User: How can a small binder grip a surface where acidic and basic side chains crowd around a modest nonpolar patch? The target is vertebrate N(G),N(G)-dimethylarginine dimethylaminohydrolase 1.

Target sequence: MAGLGHPAAFGRATHAVVRALPESLGQHALRSAKGEEVDVARAERQHQLYVGVLGSKLGLQVVELPADESLPDCVFVEDVAVVCEETALITRPGAPSRRKEVDMMKEALEKLQLNIVEMKDENATLDGGDVLFTGREFFVGLSKRTNQRGAEILADTFKDYAVSTVPVADGLHLKSFCSMAGPNLIAIGSSESAQKALKIMQQMSDHRYDKLTVPDDIAANCIYLNIPNKGHVLLHRTPEEYPESAKVYEKLKDHMLIPVSMSELEKVDGLLTCCSVLINKKVDS

Starting minibinder: MELTPEQRAEAERIYRRFYKAIKLGKQTPYGIVGPDEVDADDDLTDEERADFNAIAKKHKLRFESVAREYGETGDEEELQRKLWELVADIVQ

Predicted starting complex, target first:
């Protein structure tokens, strides 16, 4: 079977692009539900710790972009770029208010010498939070923020990988309830909608993925990294935030587990993957 | 990037199969499928059939985009151009 079973350096990363929170996030960031007010100072401390894990603890070179008060959601850089190997797709975010966020991301990725492809088709929308890359293929959530034309442009950009679309429940991104927890391992929420999406992904794929089912859909959003000298590393939500899901992650005996708090940014729909774009620059670091 | 003679021959072979599929309107719920649905009377070997099916599956969304545009417009010249561009890109 050609291409199957090649060891991949899945989860390898050398750089992380992140962006500071603006004060305007508290009152003006997009959110799917009205909830508690965001404590912006606490959100900033949580974000600083998150960035510190990526940089100081895990040794990634962090590229920090400045906050822009006119862009309340700009901390959520995941949505504005999809990076695979040496190619970066600069997206066209589904929310018009977020479209100017791409400008600084494009500049940063150019400075990292990635091959830039821009989504300029006025009929295309894509949020990076709808994009799951498993190391073998892409799954793209079709949501209010990501449409069929966006998925087609992603497929044209990363032509070496199969791309399948997955319907996503109202108000969600695909990665609101799933992410990669390791090579061949999908973390997935327990809700009916999360399990339905997983079934669709399994039906569309020639490959059988292992799954790690967690009781809290939101806690299925985790960050897997394969770090030299540390091995498998997994950032997951804290036991204080999601105690039952944390117990599931603690069963991963081959992983270095790092609990990370995201409670304030969660109030505006921010999850762990949302706050960084991870890049594997081979040979230059 | 220019196609080698071998790449060009392969691209022409792929182009003919998928052009015929699009023109005949042979689609599954998952989009355009390879020669099994388009060319049941063809003299393909099992290996050749598997190769075309693999191409169809890997590039499903891209072939669907071309087919959908043709279904919406009926523009024969645009179908031919876009399908050739896609197939030439695939073989490079």
């Amino acid at each position: 079977m050609a291409g199957l079973g090649h060891p991949a350096a899945f989860g390898r990363a050398t750089h992380a692009v992140v962006r500071a929170l603006p004060e305007s996030l508290g009152q003006h960031a997009l959110r799917s539900a009205k909830g508690e007010e965001v404590d912006v100072a606490r959100a900033e401390r949580q974000h600083q710790l998150y960035v510190g894990v990526l940089g100081s603890k895990l040794g990634l070179q962090v590229v920090e972009l400045p906050a822009d008060e006119s862009l309340p959601d700009c901390v959520f850089v995941e949505d504005v770029a999809v990076v695979c190997e040496e190619t970066a797709l600069i997206t066209r975010p589904g929310a018009p208010s977020r479209r100017k966020e791409v400008d600084m991301m494009k500049e940063a990725l150019e400075k990292l010498q990635l091959n830039i492809v821009e989504m300029k088709d006025e009929n295309a929308t894509l949020d990076g939070g709808d994009v799951l890359f498993t190391g073998r293929e892409f799954f793209v959530g079709l949501s209010k923020r990501t449409n069929q034309r966006g998925a087609e442009i992603l497929a044209d950009t990363f032509k070496d990988y199969a791309v399948s679309t997955v319907p996503v429940a109202d108000g969600l991104h695909l990665k609101s309830f799933c992410s990669m927890a390791g090579p061949n391992l999908i973390a997935i929420g327990s809700s009916e909608s999360a399990q339905k999406a997983l079934k669709i992904m399994q039906q569309m794929s020639d490959h059988r993925y292992d799954k790690l089912t967690v009781p809290d859909d939101i806690a299925a959003n985790c960050i897997y990294l394969n770090i030299p000298n540390k091995g498998h590393v997994l950032l997951h939500r804290t036991p204080e935030e999601y105690p039952e899901s944390a117990k599931v992650y603690e069963k991963l005996k081959d992983h270095m587990l790092i609990p990370v708090s995201m409670s304030e940014l969660e109030k505006v729909d921010g999850l762990l993957t949302c706050c960084s774009v991870l890049i594997n620059k081979k040979v230059d670091s | 990037m220019e196609l080698t003679p071998e790449q060009r021959a392969e691209a022409e072979r792929i182009y003919r199969r998928f052009y015929k599929a699009i023109k005949l309107g042979k689609q599954t719920p998952y989009g355009i499928v390879g020669p099994d649905e388009v060319d049941a009377d063809d003299d393909l070997t099992d290996e050749e059939r598997a190769d075309f099916n693999a191409i169809a599956k890997k590039h499903k969304l891209r072939f669907e985009s071309v087919a959908r545009e043709y279904g919406e417009t009926g523009d024969e010249e645009e179908l031919q151009r876009k399908l050739w561009e896609l197939v030439a890109d695939i073989v490079q």

Expert: It has to cover that patch while offering partners to the surrounding charges. All structures and binding outcomes here are computed, not measured.

The binder starts with L61, on helix 3, against target A151, E152, A155, V163 and T165. Along that helix, K57, R62 and R68 form salt bridges with target D206, D156 and E152, respectively, and K58 hydrogen-bonds to the backbone of target D160. From helix 4, D89 pairs with target K159.

User: What do the replacements E48->Q, E64->F and E76->D do?

Expert: The variant scores above the start and becomes the incumbent. On helix 3, E64 has no steady contact, whereas F64 rests against target Q148 and E152, plausibly adding packing while removing an acid near an acid. Binder K60 gains a hydrogen bond to target S164, and L61 loses target T165. Positions 48 and 76 stay off the interface, though F64 cannot take sole credit.

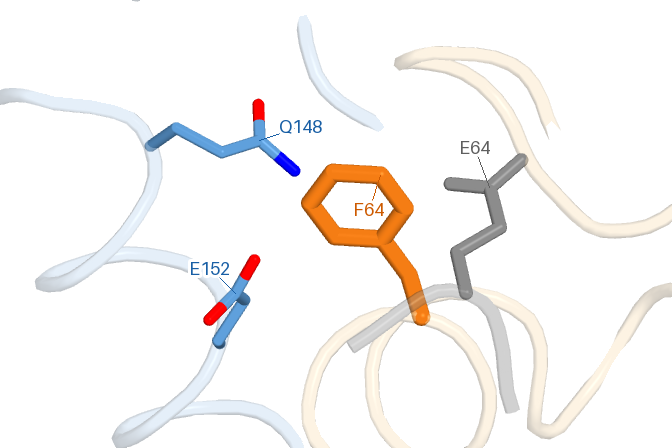
E64->F beside target Q148 and E152, with the old side chain gray, the new one orange and target residues blue. The close-ups each come from a single predicted structure, whose polar contacts are dashed; only those that persist from model to model count as bonds in the text.

User: What about P29->Y with R68->N?

Expert: Predicted binding is greatly reduced, so the incumbent stays. Loop residue P29 has no steady contact, but R68 pairs with target E152, despite lying near target R149. Short, neutral asparagine cannot form that salt bridge, a possible cause, although the variant has no reliable modelled placement.

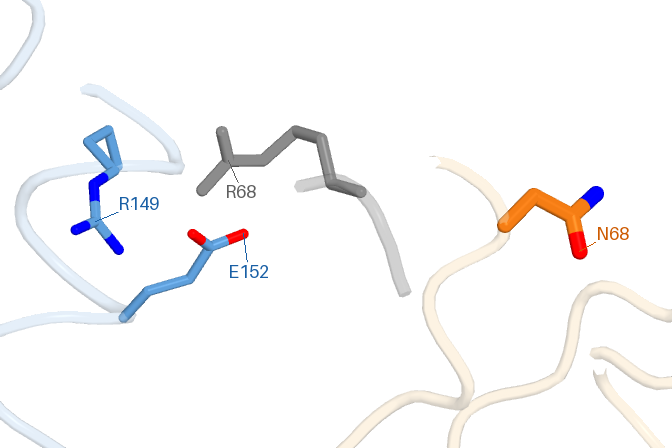
R68->N overlaid on the incumbent's pose, with target R149 and E152.

User: And Y30->F with G71->R?

Expert: Predicted binding is essentially unchanged, and neither is kept. Loop position 30 and helix 3 position 71 lack steady target contacts before and after, so the lost hydroxyl and added charge seem to matter little.

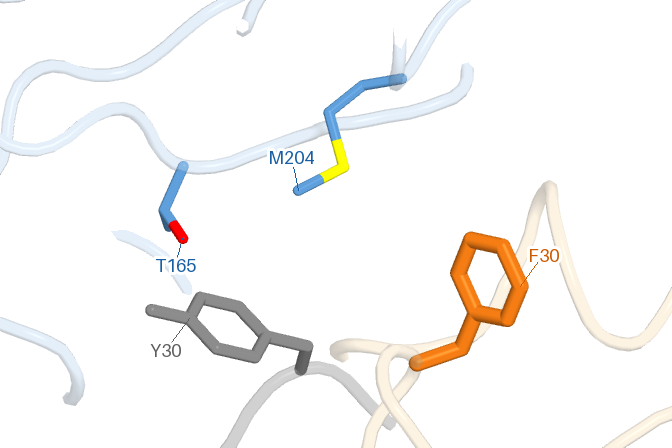
Y30->F near target T165 and M204.

User: How do K58->Q, R62->Y and R68->W fare?

Expert: They come out far behind in the prediction and are dropped. In the incumbent, these helix 3 residues meet target D160, D156 and E152, respectively. Removing their positive charges probably spoils the match to this acidic surface, but the new contacts are uncertain.

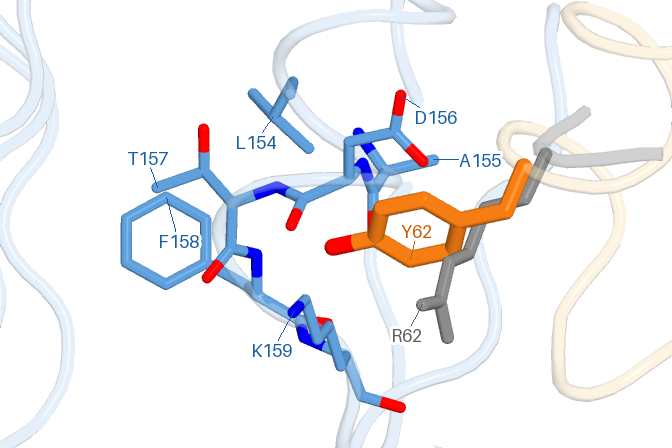
R62->Y overlaid on the incumbent's pose, with target residues including A155, D156 and K159.

User: What happens with R62->F and S65->K?

Expert: This variant scores far below the incumbent and is discarded. Its placement is unresolved, but phenylalanine cannot reproduce the salt bridge from R62 to target D156. Small S65 hydrogen-bonds to target R149, so lysine there could bring both crowding and repulsion.

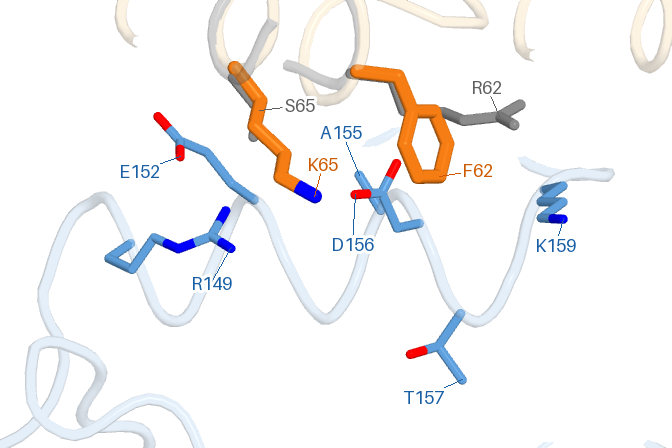
R62->F and S65->K overlaid on the incumbent's pose, with target residues including R149, E152 and D156.

User: And L61->I with R62->N?

Expert: The variant is much less likely to bind, by the model, and the incumbent stands. L61 nestles against target A151, A155 and V163, where isoleucine, branching nearer the backbone, may fit differently. Asparagine also gives up the reach and charge of R62. No dependable pose emerges, and either replacement could be responsible.

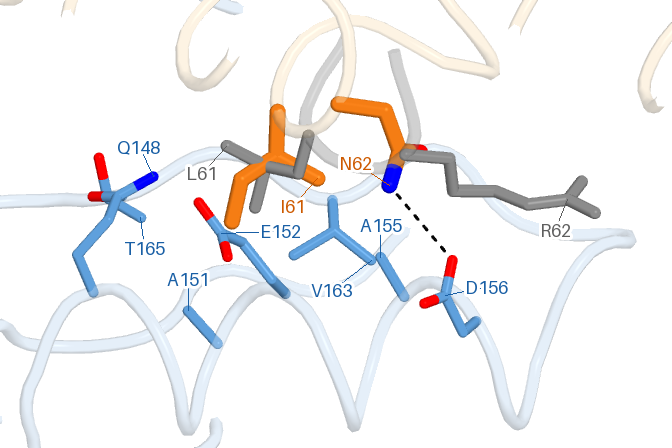
L61->I and R62->N among target residues including A151, A155, D156 and V163.

User: What about K57->E, K60->H and S65->D?

Expert: The combination is predicted to be strongly deleterious and is not kept. With the new geometry uncertain, the old contacts offer clues: E57 would face target D206, turning attraction into repulsion, and D65 would sit beside target E152. Histidine might also miss the hydrogen bond that K60 makes to target S164.

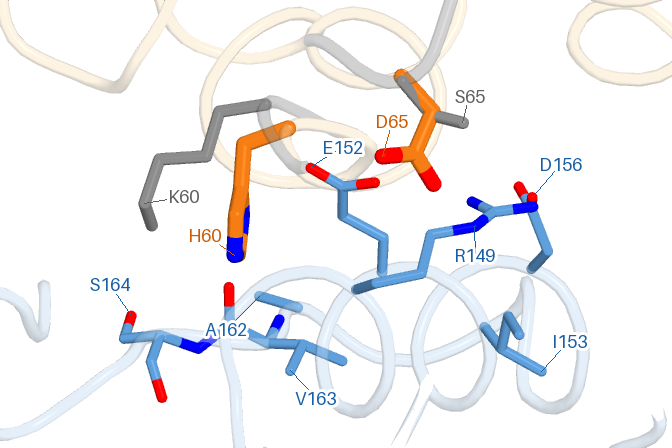
K60->H and S65->D overlaid on the incumbent's pose, with target residues including R149, E152 and S164.

User: What do R49->L and K82->R do?

Expert: Predicted binding is improved, and both carry forward. Neither position, on helices 3 and 4 respectively, steadily touches the target before or after, so contacts do not explain the gain.

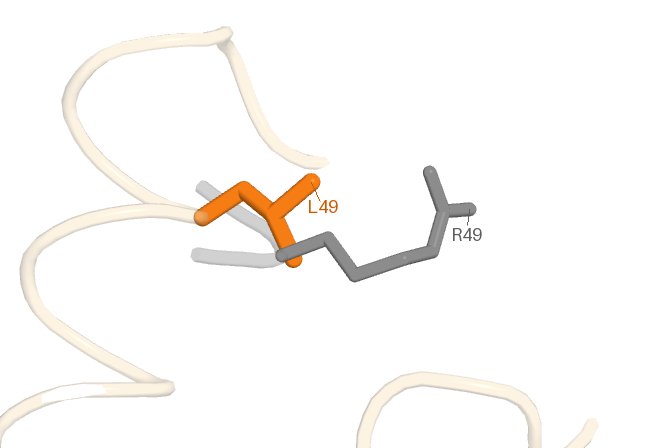
R49->L, with no target residue close enough to draw.

User: How about R8->E with Y30->E?

Expert: This variant comes out ahead in the prediction and becomes the incumbent. Position 8, on helix 1, stays off the interface. Y30 by now lies against target M204, and E30 keeps that contact, while neighboring P29 gains one with target Q148. The loop may settle more favorably, though neither replacement is isolated.

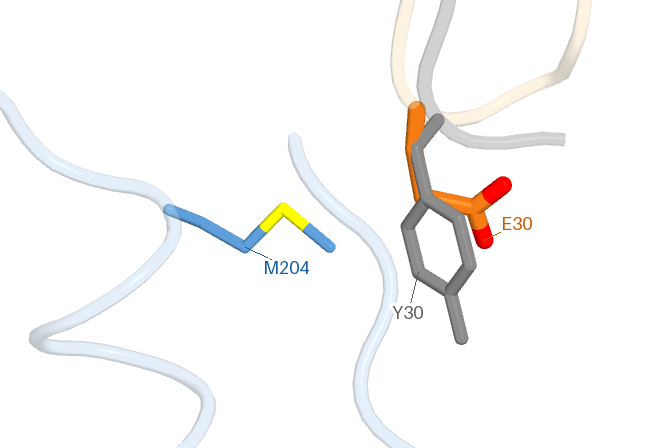
Y30->E beside target M204.

User: And F18->L with V33->E?

Expert: The pair is predicted to be neutral and is left behind. Neither helix 1 position 18 nor loop position 33 engages the target in either form. Binder K60 adds a hydrogen bond to the backbone of target V163, without evident benefit.

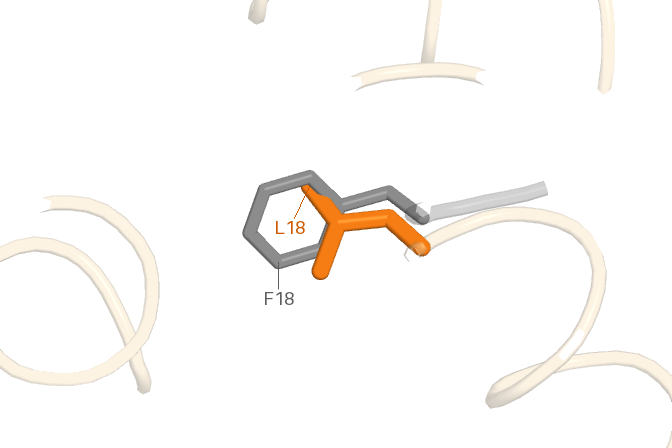
F18->L, with no target residue within drawing range.

User: What if F18->L comes with Q27->M and Y70->F?

Expert: It scores about level with the incumbent, which stays. Loop position 27 and helix 3 position 70, like 18, have no lasting contact before or after. The bond from K60 to the backbone of target V163 reappears, suggesting that an extra hydrogen bond need not bring a net gain.

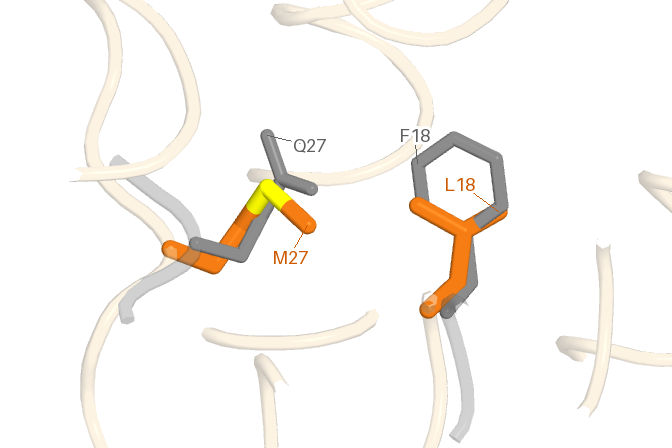
F18->L and Q27->M, with no target residue near enough to show.

User: How do K60->R and D89->T fare?

Expert: Predicted binding is sharply reduced, and both are rejected. R60 still hydrogen-bonds to target S164 but no longer packs against it, and T89 loses the salt bridge to target K159. Elsewhere, L61 gains contact with target E152, while S65 loses a hydrogen bond to that residue and P29 leaves target Q148. The missing charge pair is a plausible cause, but arginine may share the blame.

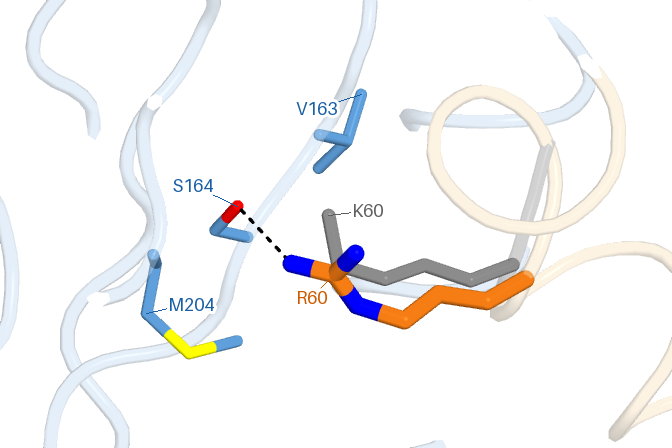
K60->R with target V163, S164 and M204.

User: What about E30->Q with V38->L?

Expert: Together they are predicted to be beneficial, giving a new incumbent. Q30 touches target M204 as E30 does, and position 38, on helix 2, makes no steady contact either way. A neutral amide may suit methionine's nonpolar surface better than a charge, though L38 could contribute indirectly.

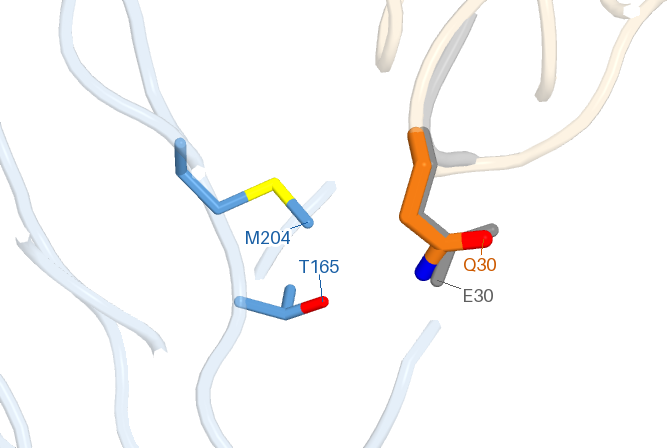
E30->Q near target T165 and M204.

User: And H59->E, K60->I and L61->R?

Expert: The variant falls far behind in the prediction and is set aside, with no trustworthy pose. H59 only grazes target K159, but K60 donates a hydrogen bond to target S164 that isoleucine's side chain cannot. Arginine at 61 would push a charge into the largely nonpolar patch of target A151, A155, V163 and T165, probably at considerable cost.

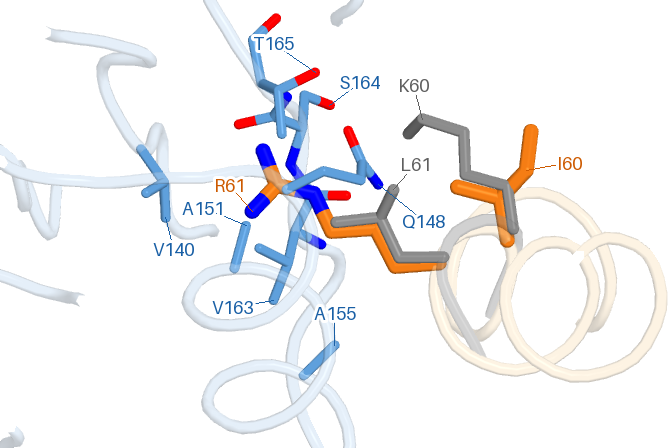
L61->R and K60->I overlaid on the incumbent's pose, with target residues including A151, A155, V163 and S164.

User: What happens with K60->W and R62->E?

Expert: The model makes binding much less likely, so the incumbent holds. The new contacts cannot be assigned, but bulky tryptophan may disrupt the fit at target S164, and E62 would confront target D156 with a like charge.

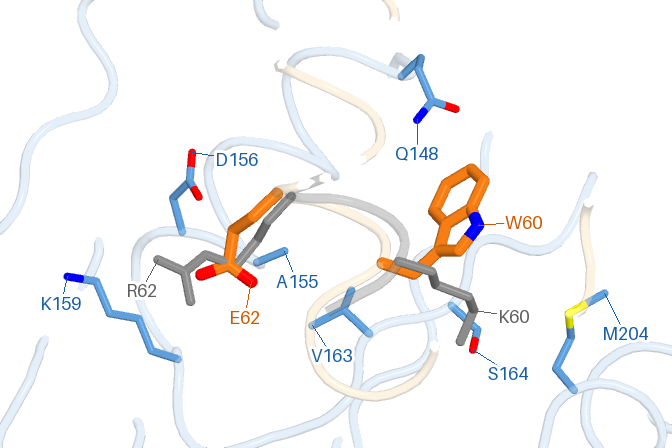
K60->W and R62->E overlaid on the incumbent's pose, with target residues including D156, K159 and S164.

User: How about P29->N with R62->K?

Expert: It scores far below the incumbent and is not adopted. Its placement is unclear. Lysine keeps the charge, but may not match arginine's broad guanidinium group against target A155, D156 and K159. Alternatively, P29, which only brushes target Q148, may matter by stiffening its loop.

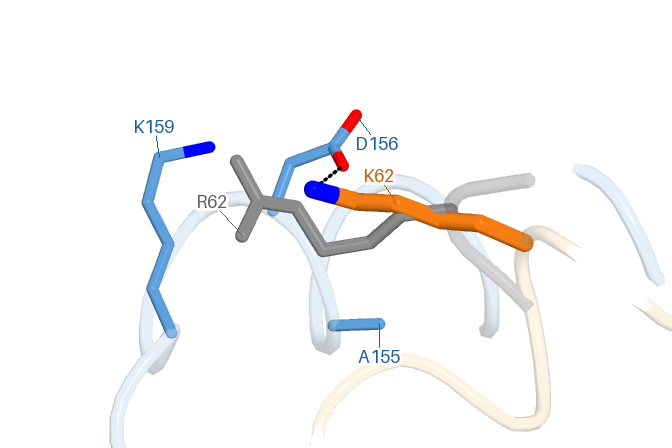
R62->K with target A155, D156 and K159.

User: Which design is best overall, and what does this target want?

Expert: The best carries R8->E, Y30->Q, V38->L, E48->Q, R49->L, E64->F, E76->D and K82->R, and its predicted binding is greatly improved over the start.

Final sequence: MELTPEQEAEAERIYRRFYKAIKLGKQTPQGIVGPDELDADDDLTDEQLADFNAIAKKHKLRFFSVAREYGETGDDEELQRRLWELVADIVQ

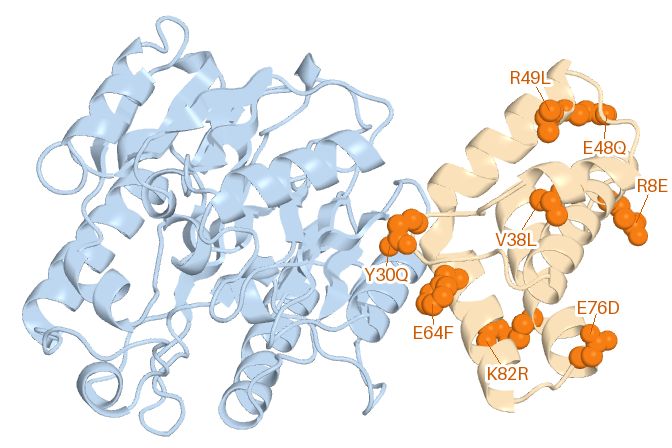
The final complex, with the target pale blue, the binder pale orange and side chains that differ from the start as orange spheres.

The predictions favor a helix that places leucine at 61 on the nonpolar patch and surrounds it with complementary charges: K57 for target D206, R62 for target D156 and R68 for target E152, supported by D89 for target K159. Hydrogen bonds run from K58 to the backbone of target D160, from K60 to target S164, and from small S65 to target R149 and E152. Aromatic F64 covers target Q148 and E152, while neutral Q30 meets target M204.

The predictions disfavor variants that remove or reverse those charges, put a charge at 61 or 65, or replace K60 or P29. Every variant lacking R62 falls far behind, even with lysine there. Because the replacements always come in groups, these preferences for individual positions remain inferences.